Designing a minibinder for a DUF5791 family protein

The target is a DUF5791 family protein from Halobacteriales, or possibly one domain of it.

Target sequence: MIHTIVDDPGSMTPTALQQRYETELREIVEEVGAETVTERTDLDQKQTEAILSESSTLADELSLMDAAAVFALRDGAPDAETVEAEARDVLLLGMTSAVLDVDTLEGEVDGQIEARAIQQKIEGRSPMTLGEFVLLQQTIEERML

Starting binder: MSRRRRRDIREARREAKRFRRRLERNLPYYARRLPGLTKEEIREILDKAEELAFNFLLRRFER

Here is the predicted structure of the unmutated complex.
């Protein structure tokens, strides 16, 4: 599952956390093969190549659902929809633990994601990028006690 | 209360319950940050998380 890759996301910088997730994605694609990815997921060849090359814009262009689809290729993983839902659950559980609402969280991320967008993304009604997931997770988890 | 509003509430309750079941399935991961929790304390955490998820989901129906 995406959210189990890192033991203590709150102790990392957002950049370091993002790189850790991107490295894991690359390792999965290297292990299963790029052709398996394009055959078994909705990712196209360009997206798969971006993962393998560690493209500098990957986190902004790869959706959380597409990242979850890659993680779901691991042995013993639940399906992509479950992996993605569990990642969103981590954000909501963390907000509960940190006593954060979406208005406060918008301020904590310096307005990079508006409160209404945060609400919609966490509940699954609007797409979230890998970069947005990383930013939200790190911001929330550094405030959990 | 309208039929649409009652349907939205039921949907939010089902989603909150699914969220709770996912938390229960992943409990070993979440519990490693809080070692020594009793079964009662775990139940309280899950109950509160389900309640908060329900209230969070209800906000999508506000204007």
């Amino acid at each position: 599952m995406i959210h189990t890759i890192v033991d203590d996301p709150g102790s990392m910088t957002p950049t370091a956390l993002q790189q850790r997730y991107e490295t894991e994605l690359r390792e999965i694609v290297e292990e299963v093969g790029a052709e398996t990815v394009t055959e078994r997921t909705d990712l196209d060849q360009k997206q798969t190549e971006a993962i393998l090359s560690e493209s500098s814009t990957l986190a902004d262009e790869l959706s959380l659902m597409d990242a979850a689809a890659v993680f779901a290729l691991r042995d013993g993983a639940p399906d992509a929809e479950t992996v993605e839902a569990e990642a969103r659950d981590v954000l909501l559980l963390g907000m509960t633990s940190a006593v954060l609402d979406v208005d406060t969280l918008e301020g904590e991320v310096d307005g990079q994601i508006e409160a209404r967008a945060i609400q919609q993304k966490i509940e699954g009604r609007s797409p979230m990028t890998l970069g947005e997931f990383v930013l939200l997770q790190q911001t929330i988890e550094e405030r959990m006690l | 209360m309208s039929r649409r509003r009652r349907r939205d509430i039921r949907e939010a309750r089902r989603e909150a319950k699914r969220f709770r079941r996912r938390l229960e399935r992943n409990l070993p991961y979440y519990a490693r940050r809080l070692p020594g929790l009793t079964k009662e304390e775990i139940r309280e955490i899950l109950d509160k998380a389900e309640e908060l998820a329900f209230n969070f989901l209800l906000r999508r129906f506000e204007r």

Every structure and binding effect described here is computed, and none has been measured.

1. Q: What do R22V, L23F, Y30V and A49M do to the starting binder? A: Computed binding goes down, and the variant has no reliable placement on the target. In the parent sequence, Arg22 forms a salt bridge with target Asp89, while Leu23 and Tyr30 rest against target Leu93, which Ala49 only grazes. Removing the charge or reshaping this hydrophobic cluster could each be responsible.

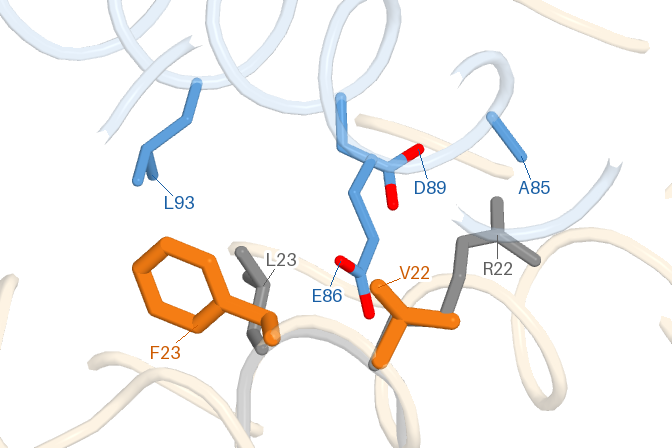
R22V and L23F overlaid on the earlier pose near target Asp89 and Leu93, with old side chains gray, new ones orange and target residues blue. Dashes in these pictures mark polar contacts in a single prediction; the description keeps to bonds found in a majority of the models.

2. Q: How do L52F and F56A fare together? A: They bring a predicted loss, with no dependable pose. On the binder's third helix, Leu52 touches target Thr96, and Phe56 nestles against target Leu92, Met95, Gln119 and Ile122. Alanine cannot fill the space of that ring, a plausible cause, though the changes are not separated here.

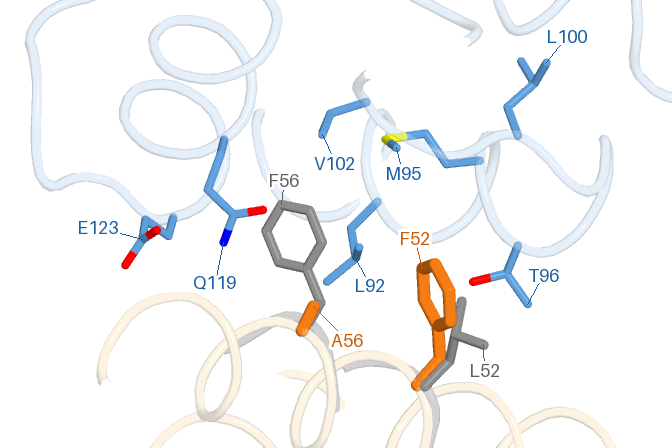
F56A and L52F overlaid on the earlier pose near target Leu92, Met95, Thr96 and Gln119.

3. Q: What about L57K? A: Computed binding stays about level, and the parent sequence is kept. Lysine could in principle pair with target Glu123, but it only brushes that residue, as leucine does. The binder's Glu11 and Arg60 lose their salt bridges without an evident cost.

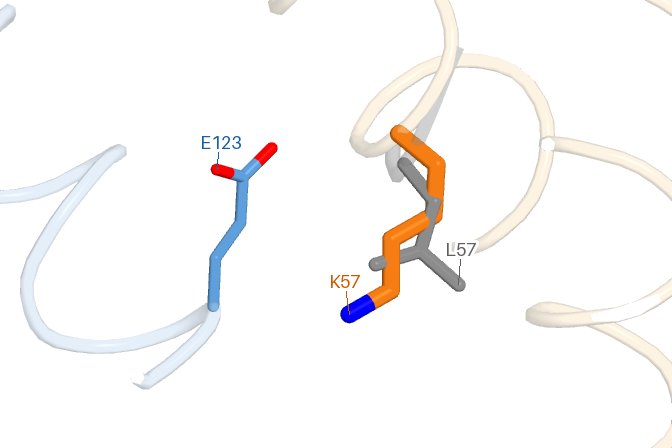
L57K beside target Glu123.

4. Q: What comes of E15L, R25G, Y29V and L52F? A: The set gives a predicted loss and an uncertain pose. In the parent sequence, Glu15 lies at the fringe of target Arg125, Arg25 has no lasting partner, Tyr29 meets target Thr4 and Leu52 meets target Thr96. Glycine may loosen the first helix, but no single change can be blamed.

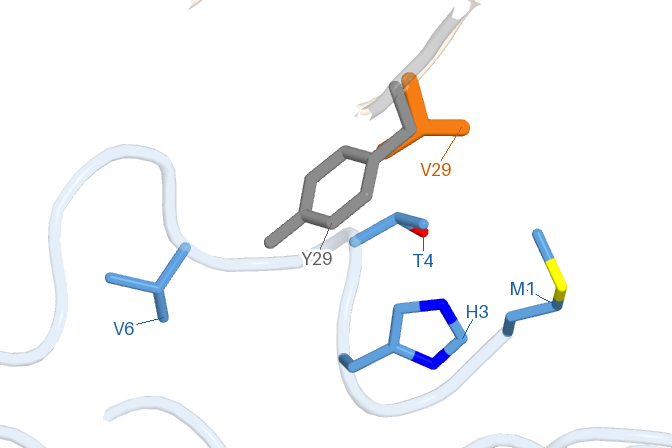
Y29V overlaid on the earlier pose near target Met1, His3 and Thr4.

5. Q: And N26Q with F56I? A: Computed binding drops, and the model cannot settle on a pose. The binder's loop residue Asn26 hydrogen bonds to target Glu86, a geometry that the longer glutamine may miss. Isoleucine keeps position 56 hydrophobic but lacks phenylalanine's reach and flat face.

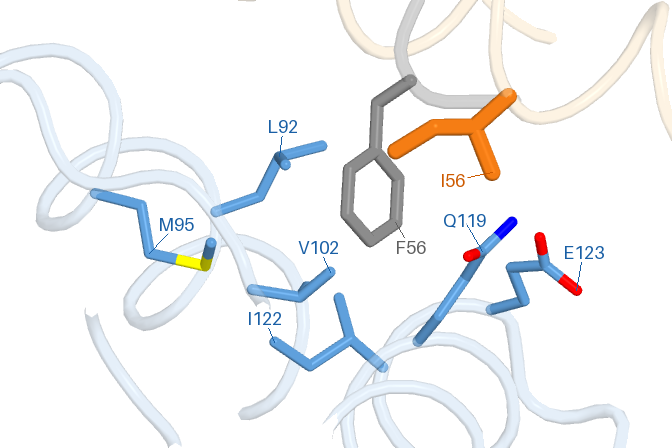
F56I among target Leu92, Met95, Gln119 and Ile122.

6. Q: Where do R22Y, A53M, L57V and R59M lead? A: To a predicted loss, with docking left unclear. The binder's Ala53, Leu57 and Arg59 only skim the target. Arg22 has the clearest role, and tyrosine cannot replace its charge opposite target Asp89, although the other changes may contribute.

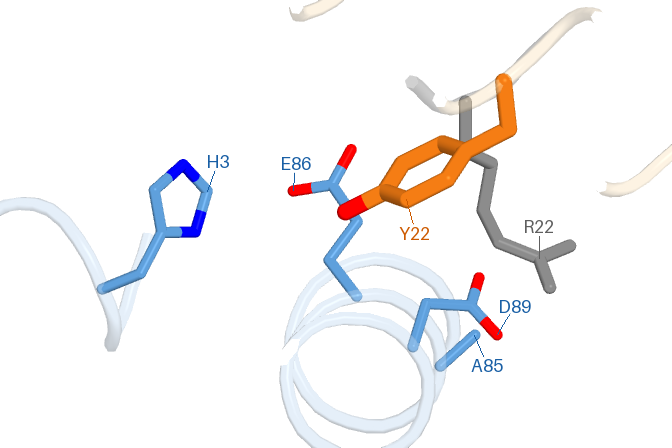
R22Y near target Ala85, Glu86 and Asp89.

7. Q: What is the effect of F19N, N26V, Y29S and R60G? A: Computed binding falls, and no trustworthy pose emerges. The changes remove the binder's Phe19 ring from target Leu92 and Leu93, its Asn26 hydrogen bond to target Glu86, its Tyr29 contact with target Thr4 and its Arg60 salt bridge to target Glu123. Any of these could matter.

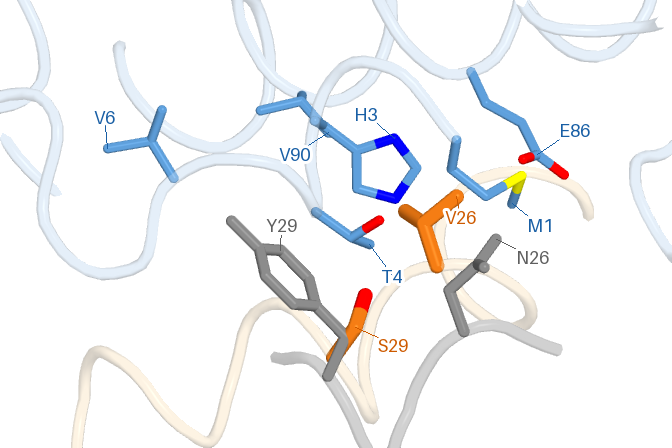
N26V and Y29S near target Met1, Thr4 and Glu86.

8. Q: How does the binder respond to E11K and R22N? A: It takes a predicted loss, and its placement becomes doubtful. Both first-helix residues form salt bridges in the parent sequence, Glu11 with target Arg125 and Arg22 with target Asp89. Lysine brings a like charge toward the former partner, and asparagine offers no charge to the latter.

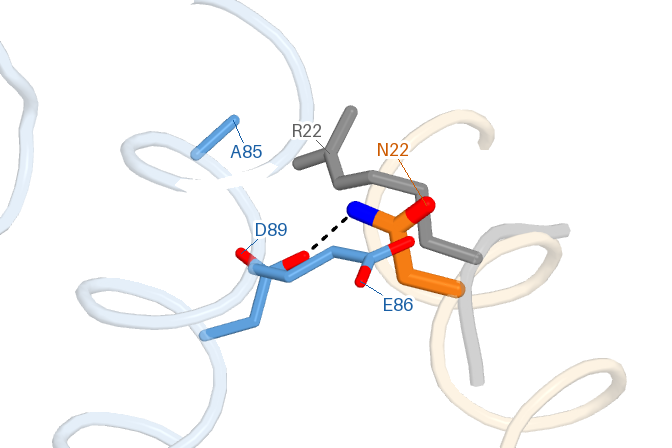
R22N near target Ala85, Glu86 and Asp89.

9. Q: What does P35K do? A: Computed binding is essentially unchanged, so the change is not kept. Neither proline nor lysine in this binder loop holds a contact with the target. The salt bridge from binder Glu11 to target Arg125 disappears again, suggesting it is dispensable.

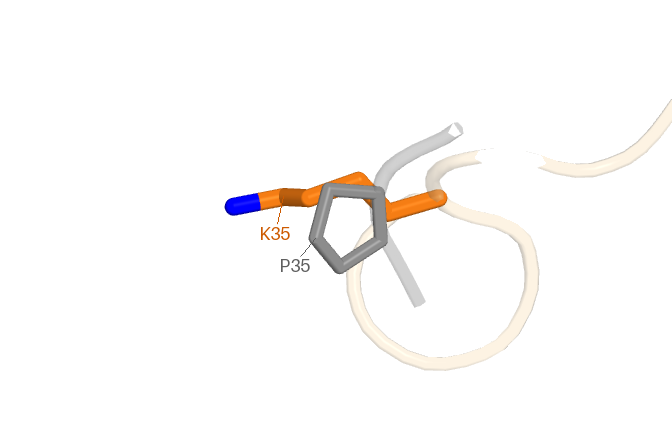
P35K, with no target residue close enough to draw.

10. Q: What happens with R22E and R59Y? A: Computed binding goes down, with no convincing pose. Glutamate at binder position 22 would face the like charge of target Asp89, while Arg59 has only glancing contacts to give up. Every variant lacking Arg22 has fared worse, which points to its salt bridge, though each carries other changes too.

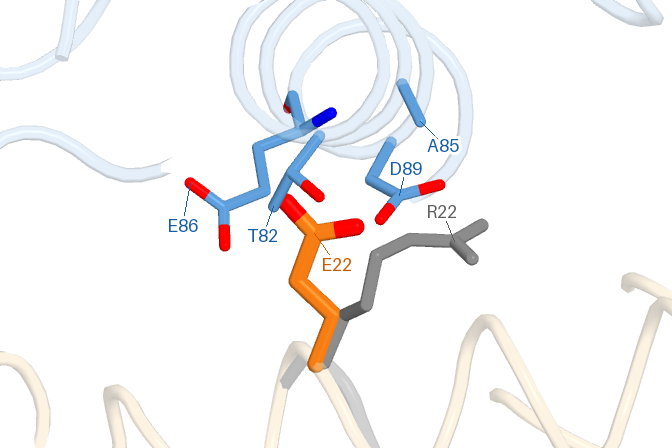
R22E overlaid on the earlier pose near target Glu86 and Asp89.

11. Q: What about Y29V and L52F as a pair? A: The result is a large predicted gain, and this becomes the parent sequence. Binder Val29 still touches target Thr4, while Phe52 extends beyond target Thr96 to Leu92 and Met95. The ring probably covers this hydrophobic surface better than leucine. Both changes appear in step 4, which implicates E15L, R25G or both in that loss.

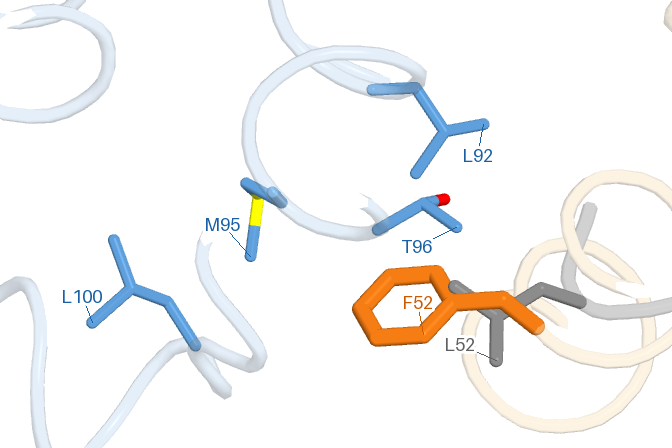
L52F against target Leu92, Met95 and Thr96.

12. Q: How does K48F fare? A: Computed binding holds roughly steady, and the parent sequence stays. The binder's new ring lies against target Thr96, which lysine hardly reaches, and binder Val29 picks up target His3. These added contacts bring no clear benefit.

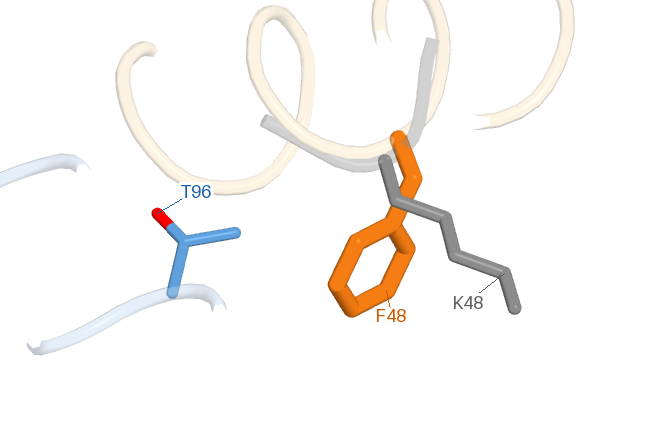
K48F beside target Thr96.

13. Q: What follows from R33F? A: Computed binding goes up, and the change is carried forward. On the binder's second helix, Arg33 forms a salt bridge with target Glu141. Phenylalanine instead settles against target Val90, Leu93, Gly94, Glu141 and Met144, a largely nonpolar patch that seems to suit a ring. Binder Arg32 takes over the salt bridge, touches target Pro9 and hydrogen bonds to the backbone of target His3.

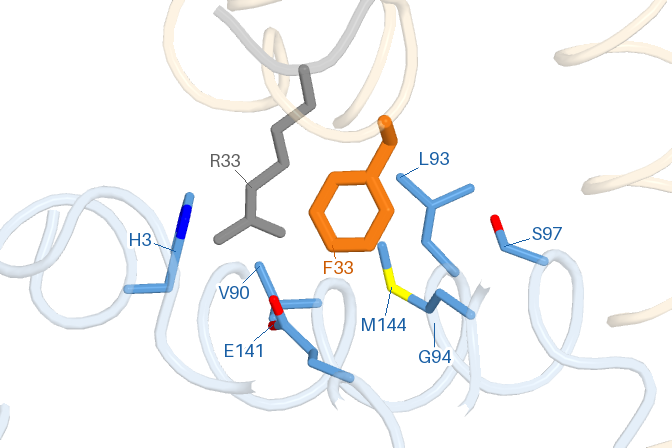
R33F among target Val90, Leu93, Gly94, Glu141 and Met144.

14. Q: And L23H? A: It causes a large predicted loss. Histidine still touches target Leu93, but its polar ring is probably a poor match for that greasy spot. The disturbance seems to spread: binder Tyr30 leaves target Val90, and binder Arg32 lets go of target His3 and Pro9.

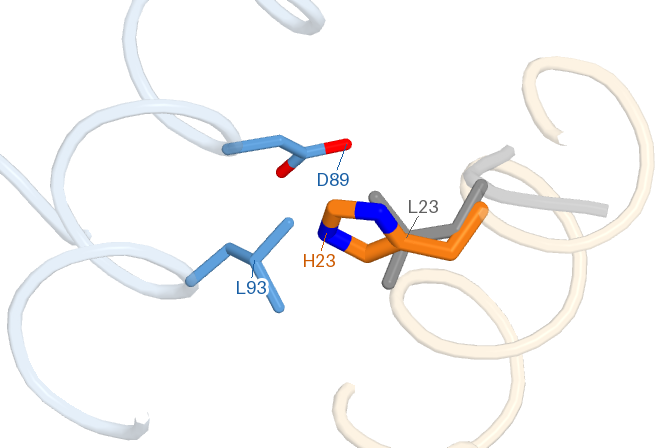
L23H near target Asp89 and Leu93.

15. Q: What do R43Q and L57F do? A: Together they yield a predicted gain and enter the parent sequence. Binder position 43 has no stable target contact either way. Leu57 by now leans on target Glu123, and phenylalanine keeps that contact while reaching target Leu92. Fuller coverage of Leu92 is the likelier explanation, though L57F is not tested alone.

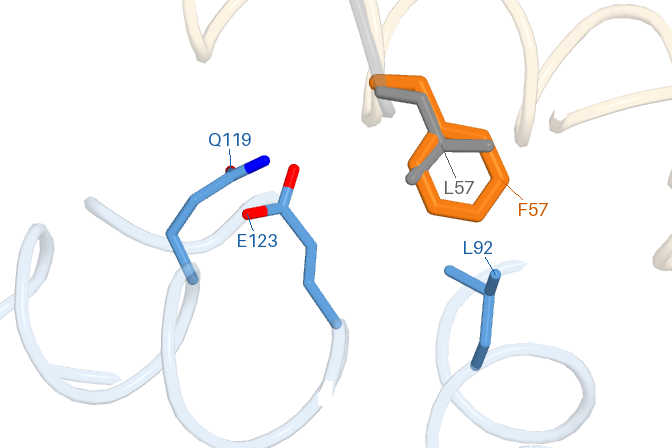
L57F near target Leu92, Gln119 and Glu123.

16. Q: What comes of R18E, I45K, D47S and K48F? A: Computed binding rises, and all are kept. On the binder, positions 18 and 47 stay clear of the target, Lys45 just reaches target Ser97, and Phe48 and Ala49 both meet target Thr96. K48F alone made little difference in step 12, so the contacts do not single out a cause.

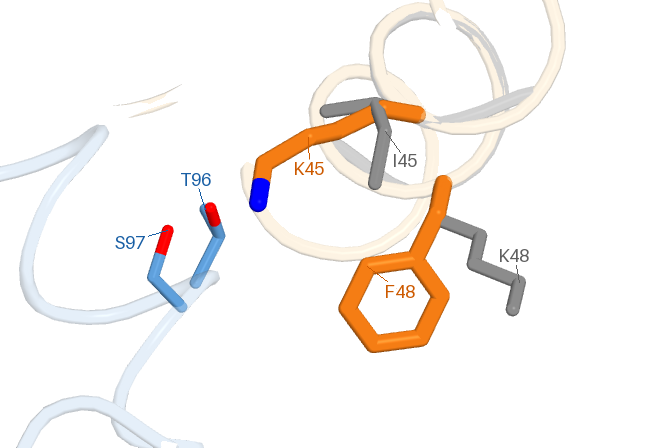
K48F and I45K near target Thr96 and Ser97.

17. Q: What happens with V29Y, restoring the starting residue? A: Computed binding is about the same, and valine stays. Valine touches target Met1 and His3, whereas tyrosine touches target Met1 and Thr4. This tolerance suggests that L52F drives the gain in step 11, although the surrounding sequence has since changed.

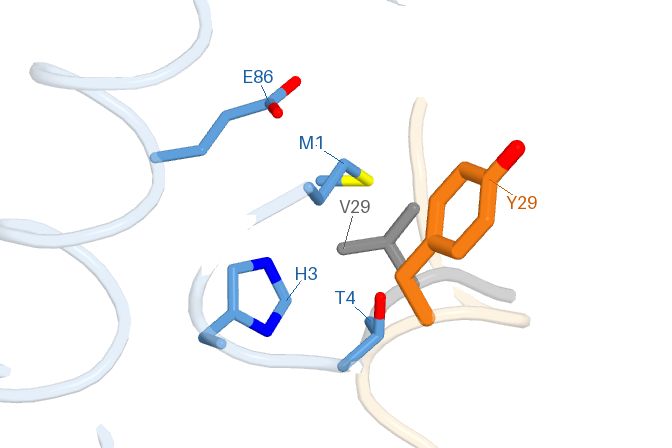
V29Y near target Met1, His3 and Thr4.

The best design comes from step 16, with a confidently modelled interface and a large predicted gain over the start. It carries R18E, Y29V, R33F, R43Q, I45K, D47S, K48F, L52F and L57F.

Final binder: MSRRRRRDIREARREAKEFRRRLERNLPVYARFLPGLTKEEIQEKLSFAEEFAFNFFLRRFER

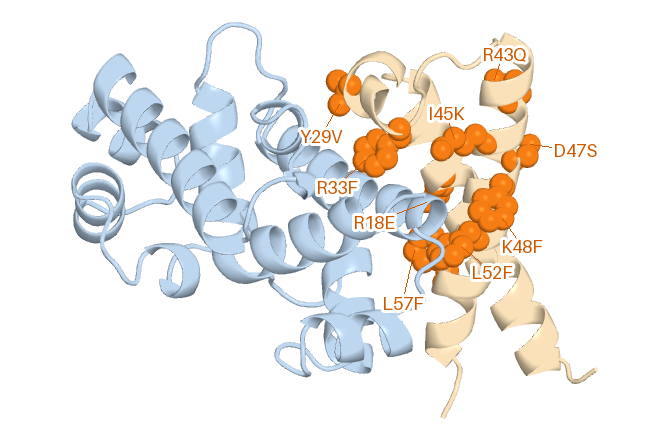
The final complex, with the target pale blue, the binder pale orange and side chains that differ from the start as orange spheres.

The predictions favor broad hydrophobic coverage of the target helix bearing Val90, Leu92, Leu93, Met95 and Thr96. That means phenylalanine at binder positions 33, 52 and probably 57, alongside the original Phe19, Leu23, Tyr30 and Phe56. Position 29 accepts valine or tyrosine, and the value of a ring at 48 is uncertain.

Around this core, they favor polar binder residues matched to target partners: Arg22 with Asp89, Asn26 with Glu86, Arg32 with Glu141 and Arg60 with Glu123. The clearest thing to avoid is histidine at binder position 23. Removing the charge at 22 or shrinking Phe56 also looks unfavorable, though that evidence comes only from combined changes.